Q: Which surface of the target does this binder cover? The target is a HicB-like antitoxin domain-containing protein from an alphaproteobacterium, and the binder is a nanobody. Both are numbered sequentially along the chains shown.
Target sequence: MRQYVGLIHKEAGSHFGVSFPDFPGVVTAGTTVDEARDLAEEALAFHVEGMIEDGKAVPLPTPLEQIELDPEHRGWPAFLVPLKIN
Starting nanobody: QVQLVETGGGLVQAGGSLRLSCVASGGSFKIRLVGWFRQAPGKERDFVAGIFLEIDVSYYQDSVKGRFTISRDNAKNTVYLQMNSLKPEDTAVYYCKALVLAENGEDYRYSVWGRGTLVTVSS

A: It covers a helical face with a strand beside it. The target's helices offer many acids (Glu35, Glu42, Glu49, Glu53, Asp54) around two greasy residues, Leu39 and Phe46. The strand adds Val27, Thr28 and Ala29, and a loop adds Lys56. Everything here, structures and outcomes alike, is computed; no affinity has been measured.

In the starting model, the binder's CDR1 sets Arg32 against Glu42 as a salt bridge and Leu33 against Phe46. In CDR2, Phe52 covers Leu39 and Glu42, Ile55 lies on Glu35 and Leu39, Val57 meets Ala29, and Tyr59 rests on Val27 and Thr28. In CDR3, Lys97 pairs with Glu49 and its side chain hydrogen-bonds to the backbone of Phe46, Leu99 covers Phe46, and Ser111 hydrogen-bonds to Glu49. The framework joins in too: Glu44 pairs with Lys56, and Arg45 with Asp54.

Q: Take the starting design as the working design. What does Leu53→Val in CDR2 do?

A: The mutant is predicted to bind better, so Val53 is carried forward. Its own contacts don't say why, since neither side chain steadily touches the target. Elsewhere, Val57 now reaches Leu39 and the binder's Lys65 pairs with Glu11, while Ile55 loses Glu35 and Arg32 keeps only its salt bridge to Glu42.

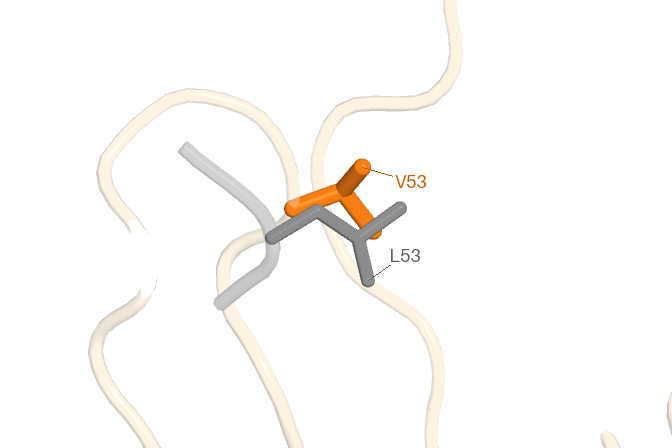
Leu53→Val in close-up, with the old side chain gray and the new one orange; no target residue, which would be blue, is close enough to be drawn. Only one of the repeated predictions is pictured each time, with dashes for its possible hydrogen bonds; the discussion ignores those that don't recur across predictions.

Q: Next come Gly35→Ser in CDR1 and Val57→Leu in CDR2, together. How does the pair fare?

A: It is predicted to bind worse, and the working design stays as it was. Ser35 only grazes Phe46, as Gly35 did. Leu57 trades Leu39 for Gly30 while keeping Ala29. Nearby, Phe37 lets go of Phe46 and Ile55 of Leu39. Some greasy contact is lost, but the model can't show which mutation is responsible.

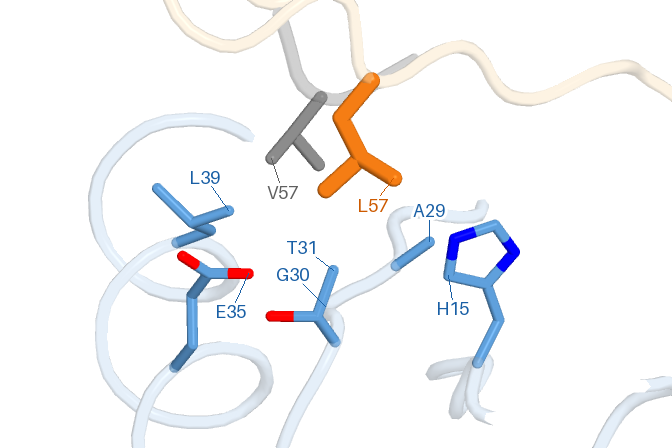
Val57→Leu, with target residues His15, Ala29, Gly30, Thr31, Glu35 and Leu39.

Q: What about two tryptophans, Arg32→Trp in CDR1 and Ala98→Trp in CDR3?

A: This mutant is predicted to bind far worse, so neither mutation is kept. Trp32 still meets Glu42, through a hydrogen bond and surface contact, but Arg32's salt bridge is gone. Trp98 merely brushes Phe46, no more than Ala98 did. One plausible cost is the added bulk at 98, which buys no real contact, though the pair doesn't separate the two effects.

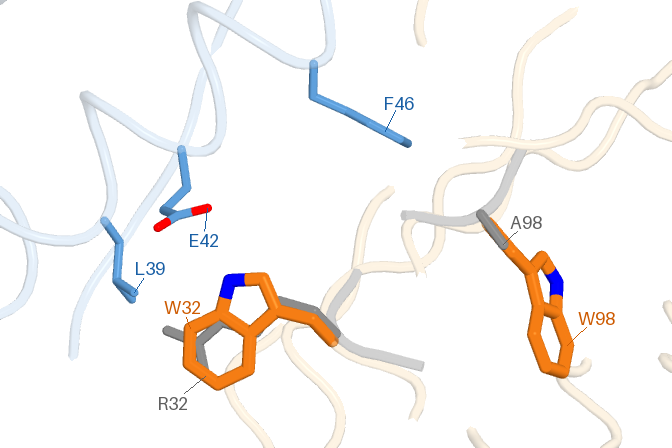
Arg32→Trp and Ala98→Trp, with target residues Leu39, Glu42 and Phe46.

Q: Staying in CDR2, what do Val57→Phe and Tyr59→Asp do to the working design?

A: Together they are expected to hurt badly, and they are dropped. The model finds no placement it can trust, so there are no new contacts to read. Before the change, Val57 touches Ala29 and Leu39, and Tyr59 covers Val27 and Thr28. Asp59 probably suits that spot poorly, being small and charged where a broad aromatic ring had lain on the strand. Phe57 may contribute as well.

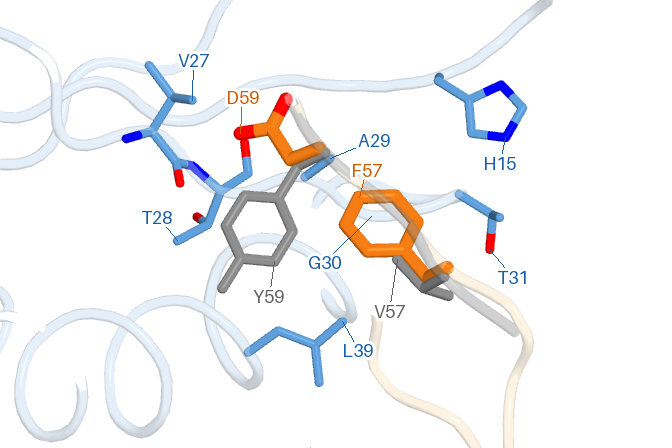
Val57→Phe and Tyr59→Asp laid onto the earlier design's pose, with target residues including Val27, Thr28, Ala29 and Leu39.

Q: And Leu33→Gly in CDR1 with Ser111→Arg in CDR3?

A: Binding is predicted to be strongly impaired, and the working design is unchanged. Again the predicted complex is too uncertain to interpret. What is at stake is clear from the earlier model: Leu33 lies on Phe46, and Ser111 hydrogen-bonds to Glu49. Glycine has no side chain to cover Phe46, a likely part of the loss. Arg111 could in principle attract Glu49, but that isn't enough to rescue the pair.

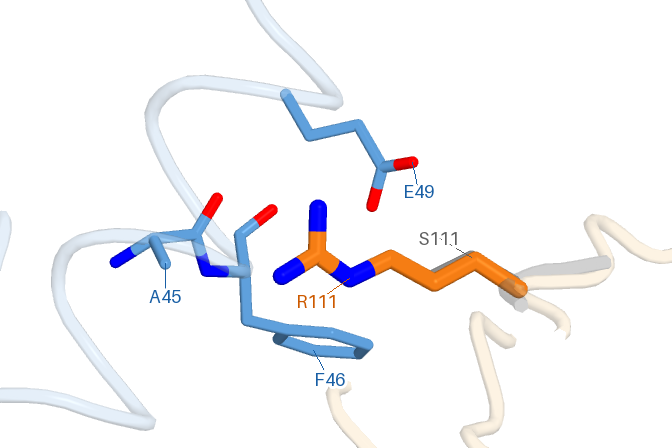
Ser111→Arg laid onto the earlier design's pose, with target residues Ala45, Phe46 and Glu49.

Q: Suppose Gly35→Leu and Ile55→Ser are made together. What then?

A: The prediction is much worse binding, so both are set aside. No reliable pose emerges. In the working design Ile55 sits on Leu39, while Gly35 makes only a glancing approach to Phe46. Serine is small and polar, so it likely covers Leu39 poorly. Whether the larger Leu35 does harm of its own can't be told from this pair.

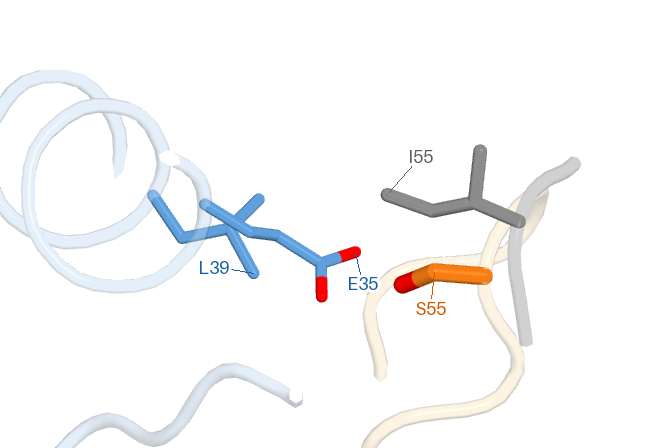
Ile55→Ser, with target residues Glu35 and Leu39.

Q: Val57→Leu comes up again, this time with Tyr108→Arg in CDR3. What is the outcome?

A: This mutant is predicted to bind better, and both mutations join the working design. The contacts don't explain it. Leu57 spreads lightly over His15, Ala29, Gly30, Thr31, Glu35 and Leu39 instead of pressing on Ala29 and Leu39, and Ile55's hold on Leu39 weakens. Position 108 has no steady contact with either residue. Leu57 did poorly alongside Ser35, so its effect may depend on its partners, and the gain here belongs to the pair.

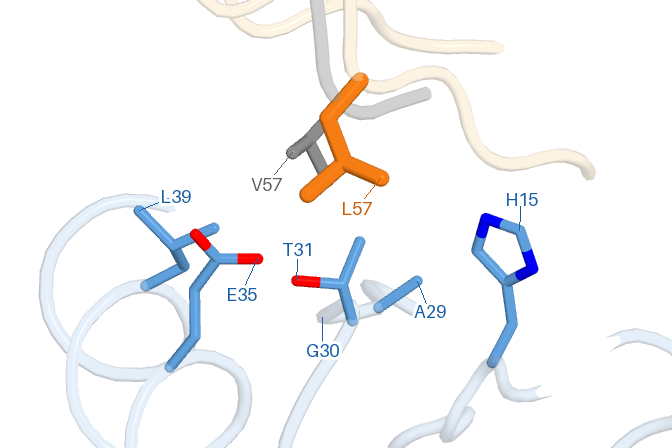
Val57→Leu, with target residues His15, Ala29, Gly30, Thr31, Glu35 and Leu39.

Q: With those in place, how do Ala98→Trp and Leu99→Val in CDR3 do?

A: Far worse, by the prediction, and neither is kept. Val99 still lies on Phe46, but Trp98 finds no steady partner and Ser111 loses its hydrogen bond to Glu49. New contacts from Arg45 to Asp54 and from Leu57 to Ala29 and Gly30 don't compensate. As with the earlier Trp98 mutant, bulk without contact is a reasonable suspect, though Val99 is also smaller than leucine.

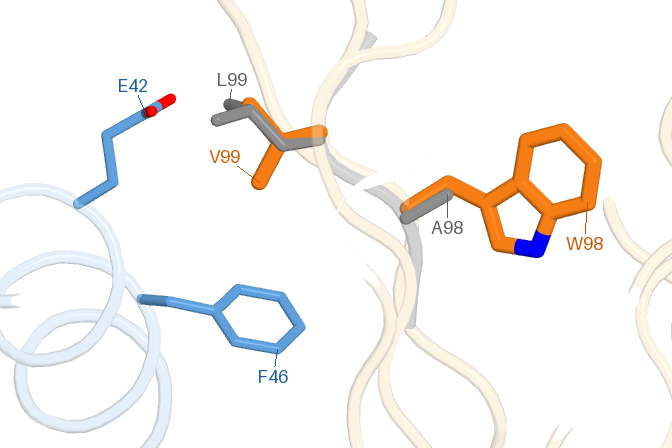
Leu99→Val and Ala98→Trp, with target residues Glu42 and Phe46.

Q: What happens with Phe52→Thr and Ile55→Arg, both in CDR2?

A: The pair is expected to hurt a great deal, and the working design stands. Arg55 does gain something, a salt bridge with Glu35. Thr52, however, only skims Thr28, Ala29 and Leu39, where Phe52 had covered Leu39 and Glu42. Lys97 also loses its salt bridges to Glu49 and Glu53, and Lys65 loses Glu11. The likeliest reading is that one new charge pair doesn't repay the lost aromatic surface and the other charge pairs.

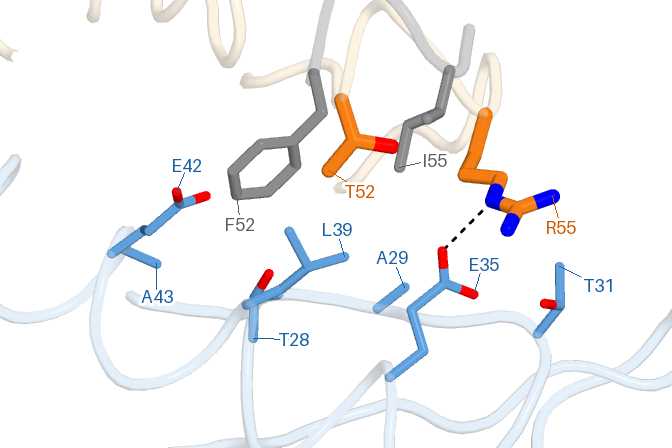
Phe52→Thr and Ile55→Arg, with target residues including Thr28, Leu39, Glu35 and Glu42.

Q: Now Arg32→His in CDR1 with Ile55→Lys in CDR2?

A: Predicted binding is about the same, so the working design is left alone. His32 replaces the salt bridge to Glu42 with a hydrogen bond and surface contact. Lys55 pairs with Glu35 and lies along Leu39, which suits a side chain with a positive end and a greasy stem. Any benefit from these contacts doesn't show in the overall prediction.

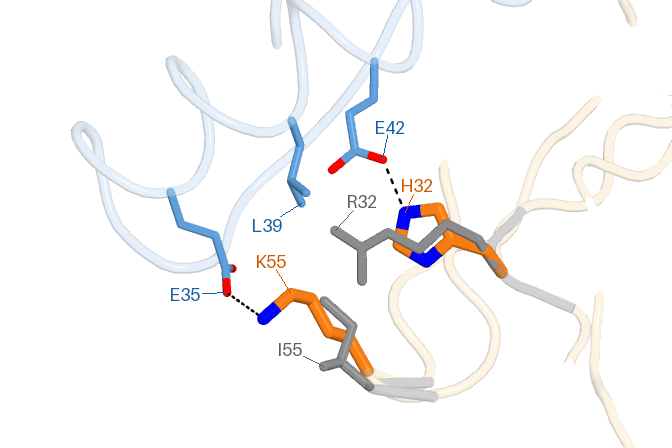
Ile55→Lys and Arg32→His, with target residues Glu35, Leu39 and Glu42.

Q: And Arg32→His by itself?

A: It too is predicted to leave binding essentially unchanged, and Arg32 remains. His32 again meets Glu42 by hydrogen bond and surface contact, and the binder's Gln61 gains Gly25. Because this mutation stands alone, it isolates the effect: histidine is tolerated here, perhaps because it stays polar enough to satisfy the acid.

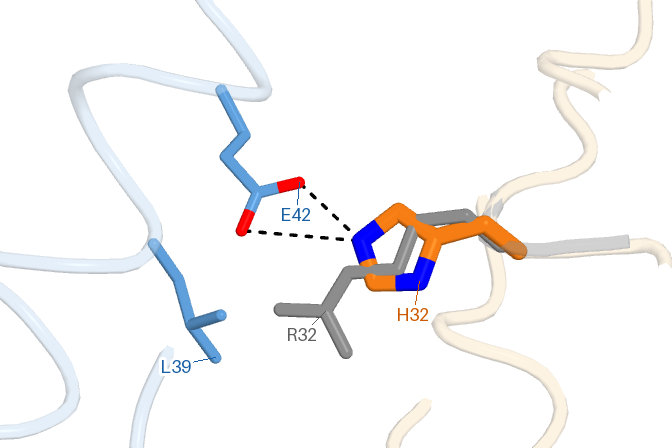
Arg32→His, with target residues Leu39 and Glu42.

Q: Leu99→Tyr in CDR3 is also a single mutation. What does it do?

A: It is predicted to impair binding severely, and Leu99 is retained. Tyr99 actually touches more, reaching Glu42 as well as Phe46. Yet Lys97 loses its salt bridges to Glu49 and Glu53, and Phe52 loses Glu42. The larger ring probably disturbs its neighbours, costing more than it adds.

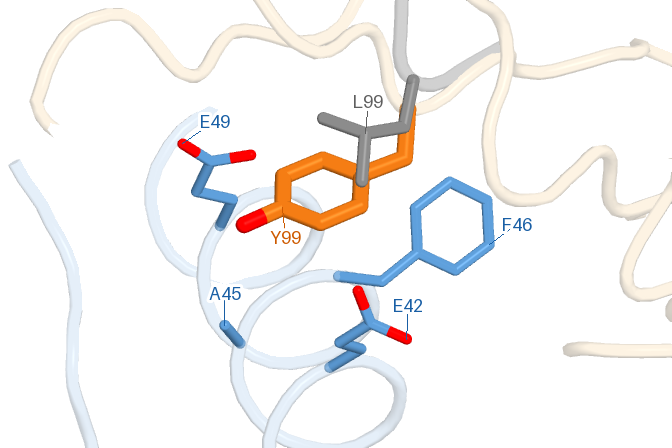
Leu99→Tyr, with target residues Glu42, Ala45, Phe46 and Glu49.

Q: How about Arg32→Tyr with Phe52→Leu?

A: Much worse binding is predicted, and both are rejected. The model offers no dependable pose. The working design has Arg32 paired with Glu42 and Phe52 spread over Leu39 and Glu42. Tyrosine lacks arginine's positive charge and leucine lacks the aromatic ring, so either could contribute; the pair can't apportion the loss.

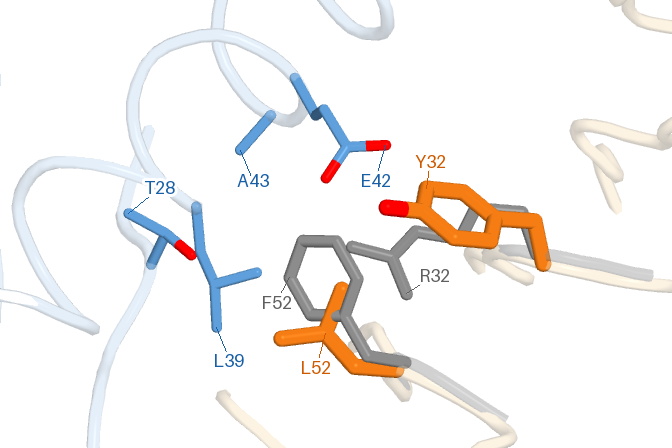
Phe52→Leu and Arg32→Tyr laid onto the earlier design's pose, with target residues Thr28, Leu39, Glu42 and Ala43.

Q: What if Gly35→Ser is combined with Ile55→Lys?

A: Together they are predicted to improve binding, and both enter the working design. Lys55 lies on Glu35 and Leu39 and forms a salt bridge with Glu35, where Ile55 had only light contact. Ser35 still just grazes Phe46, and Phe37 loses its contact there. Lysine's charge beside an acid is the plausible source of the gain, but Ser35 can't be excluded, especially as Lys55 with His32 made no difference.

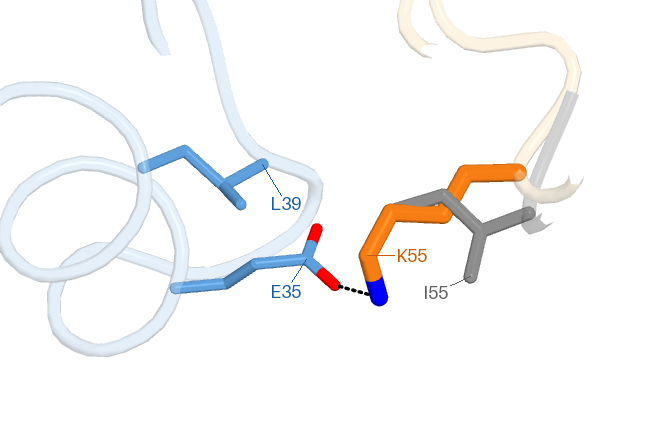
Ile55→Lys, with target residues Glu35 and Leu39.

Q: On that design, what do Ser58→Gly in CDR2 and Ser111→Asn in CDR3 do?

A: They are expected to hurt binding greatly, and are not carried forward. Asn111 keeps the hydrogen bond to Glu49 and even adds Phe46, while Gly58 gives up a faint contact with Ala29. The clearest loss is Lys97's salt bridge with Glu49. That may matter on so acidic a surface, but it hardly accounts for the whole drop.

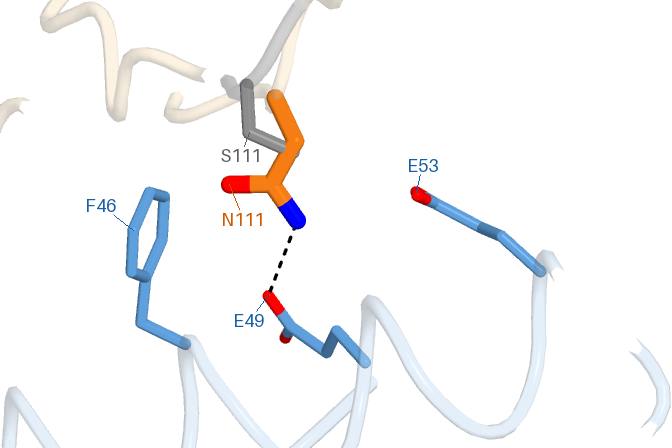
Ser111→Asn, with target residues Phe46, Glu49 and Glu53.

Q: And Tyr59→Phe with Leu99→Asn?

A: The mutant is predicted to bind far worse, so the working design holds. No pose is trustworthy. Tyr59 had lain on Val27, Thr28 and Ala29, and Leu99 on Phe46. Asparagine is polar and probably a poor cover for Phe46. Phe59 differs from tyrosine only by the missing hydroxyl, and its share is unknown.

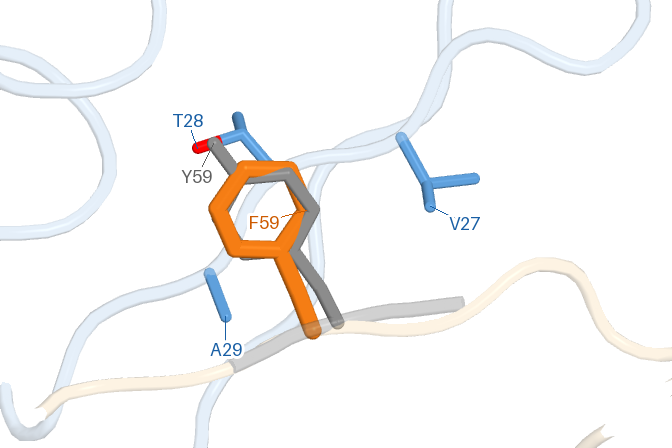
Tyr59→Phe, with target residues Val27, Thr28 and Ala29.

Q: What of Tyr59→Thr with Ser111→His?

A: Here too binding is predicted to be far worse, and neither mutation is adopted. The modelled complex is again unreliable. Threonine is much smaller than tyrosine, so it likely leaves the strand residues Val27, Thr28 and Ala29 less covered. His111 replaces the serine that hydrogen-bonds to Glu49, and may add to the harm.

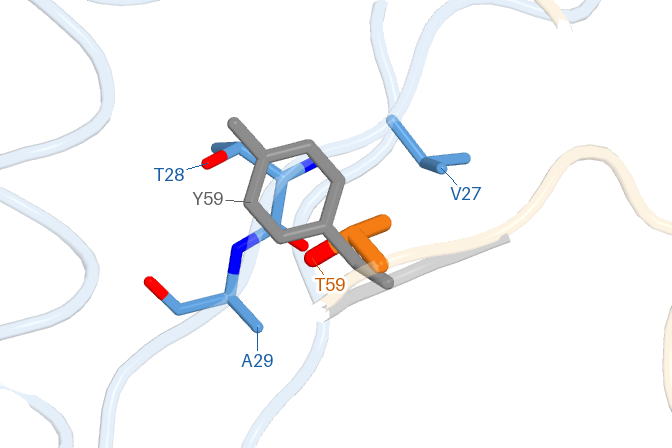
Tyr59→Thr laid onto the earlier design's pose, with target residues Val27, Thr28 and Ala29.

Q: Which design is the overall best, then?

A: It is the working design carrying Ser35, Val53, Lys55, Leu57 and Arg108. It is predicted to bind far better than the starting nanobody, with a confidently modelled interface.
Final nanobody: QVQLVETGGGLVQAGGSLRLSCVASGGSFKIRLVSWFRQAPGKERDFVAGIFVEKDLSYYQDSVKGRFTISRDNAKNTVYLQMNSLKPEDTAVYYCKALVLAENGEDRRYSVWGRGTLVTVSS

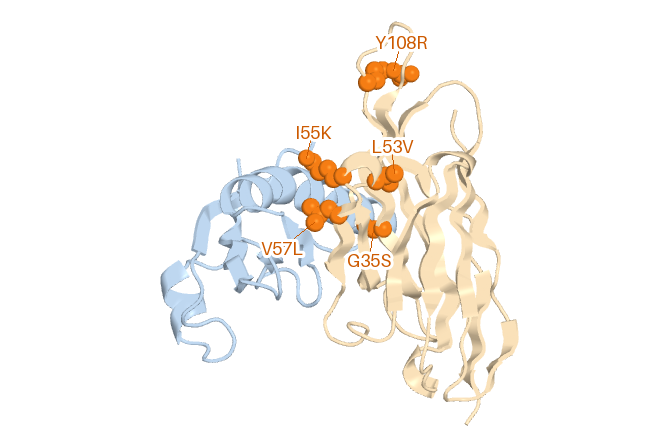
The whole final complex, target pale blue and binder pale orange, with the side chains that differ from the start as orange spheres.

Q: What does this target want from a binder?

A: The predictions favor greasy cover for Phe46 and Leu39, ringed by positive charge for the acids. Leucine is best kept at 99: tyrosine alone hurts badly, and valine and asparagine fail in pairs. Leu33 and Phe52 look similarly valuable, though their replacements were only tried in company. Tyr59 seems to suit the strand, since Phe, Asp and Thr all accompany large losses, always with a second mutation.

For charge, position 32 accepts arginine or histidine facing Glu42, while Trp and Tyr appear only in much weaker pairs. Lys55 is promising against Glu35 and Leu39, but its gain came with Ser35. Lys97, never mutated, is worth protecting: its salt bridges to Glu49 or Glu53 disappear in several poor mutants. Ser111 is also best left alone, as Arg, Asn and His all sit in much weaker pairs.

Avoid tryptophan at 98, which features in two much weaker pairs, and be wary of small or polar replacements where the binder covers Phe46 or Leu39. Val53 helps by itself for reasons the contacts don't reveal. Leu57 and Ser35 each appear in both better and worse mutants, so judge them in combination. Above all, a new contact is no guarantee: Arg55 and Tyr99 both gain one in mutants predicted to bind far worse.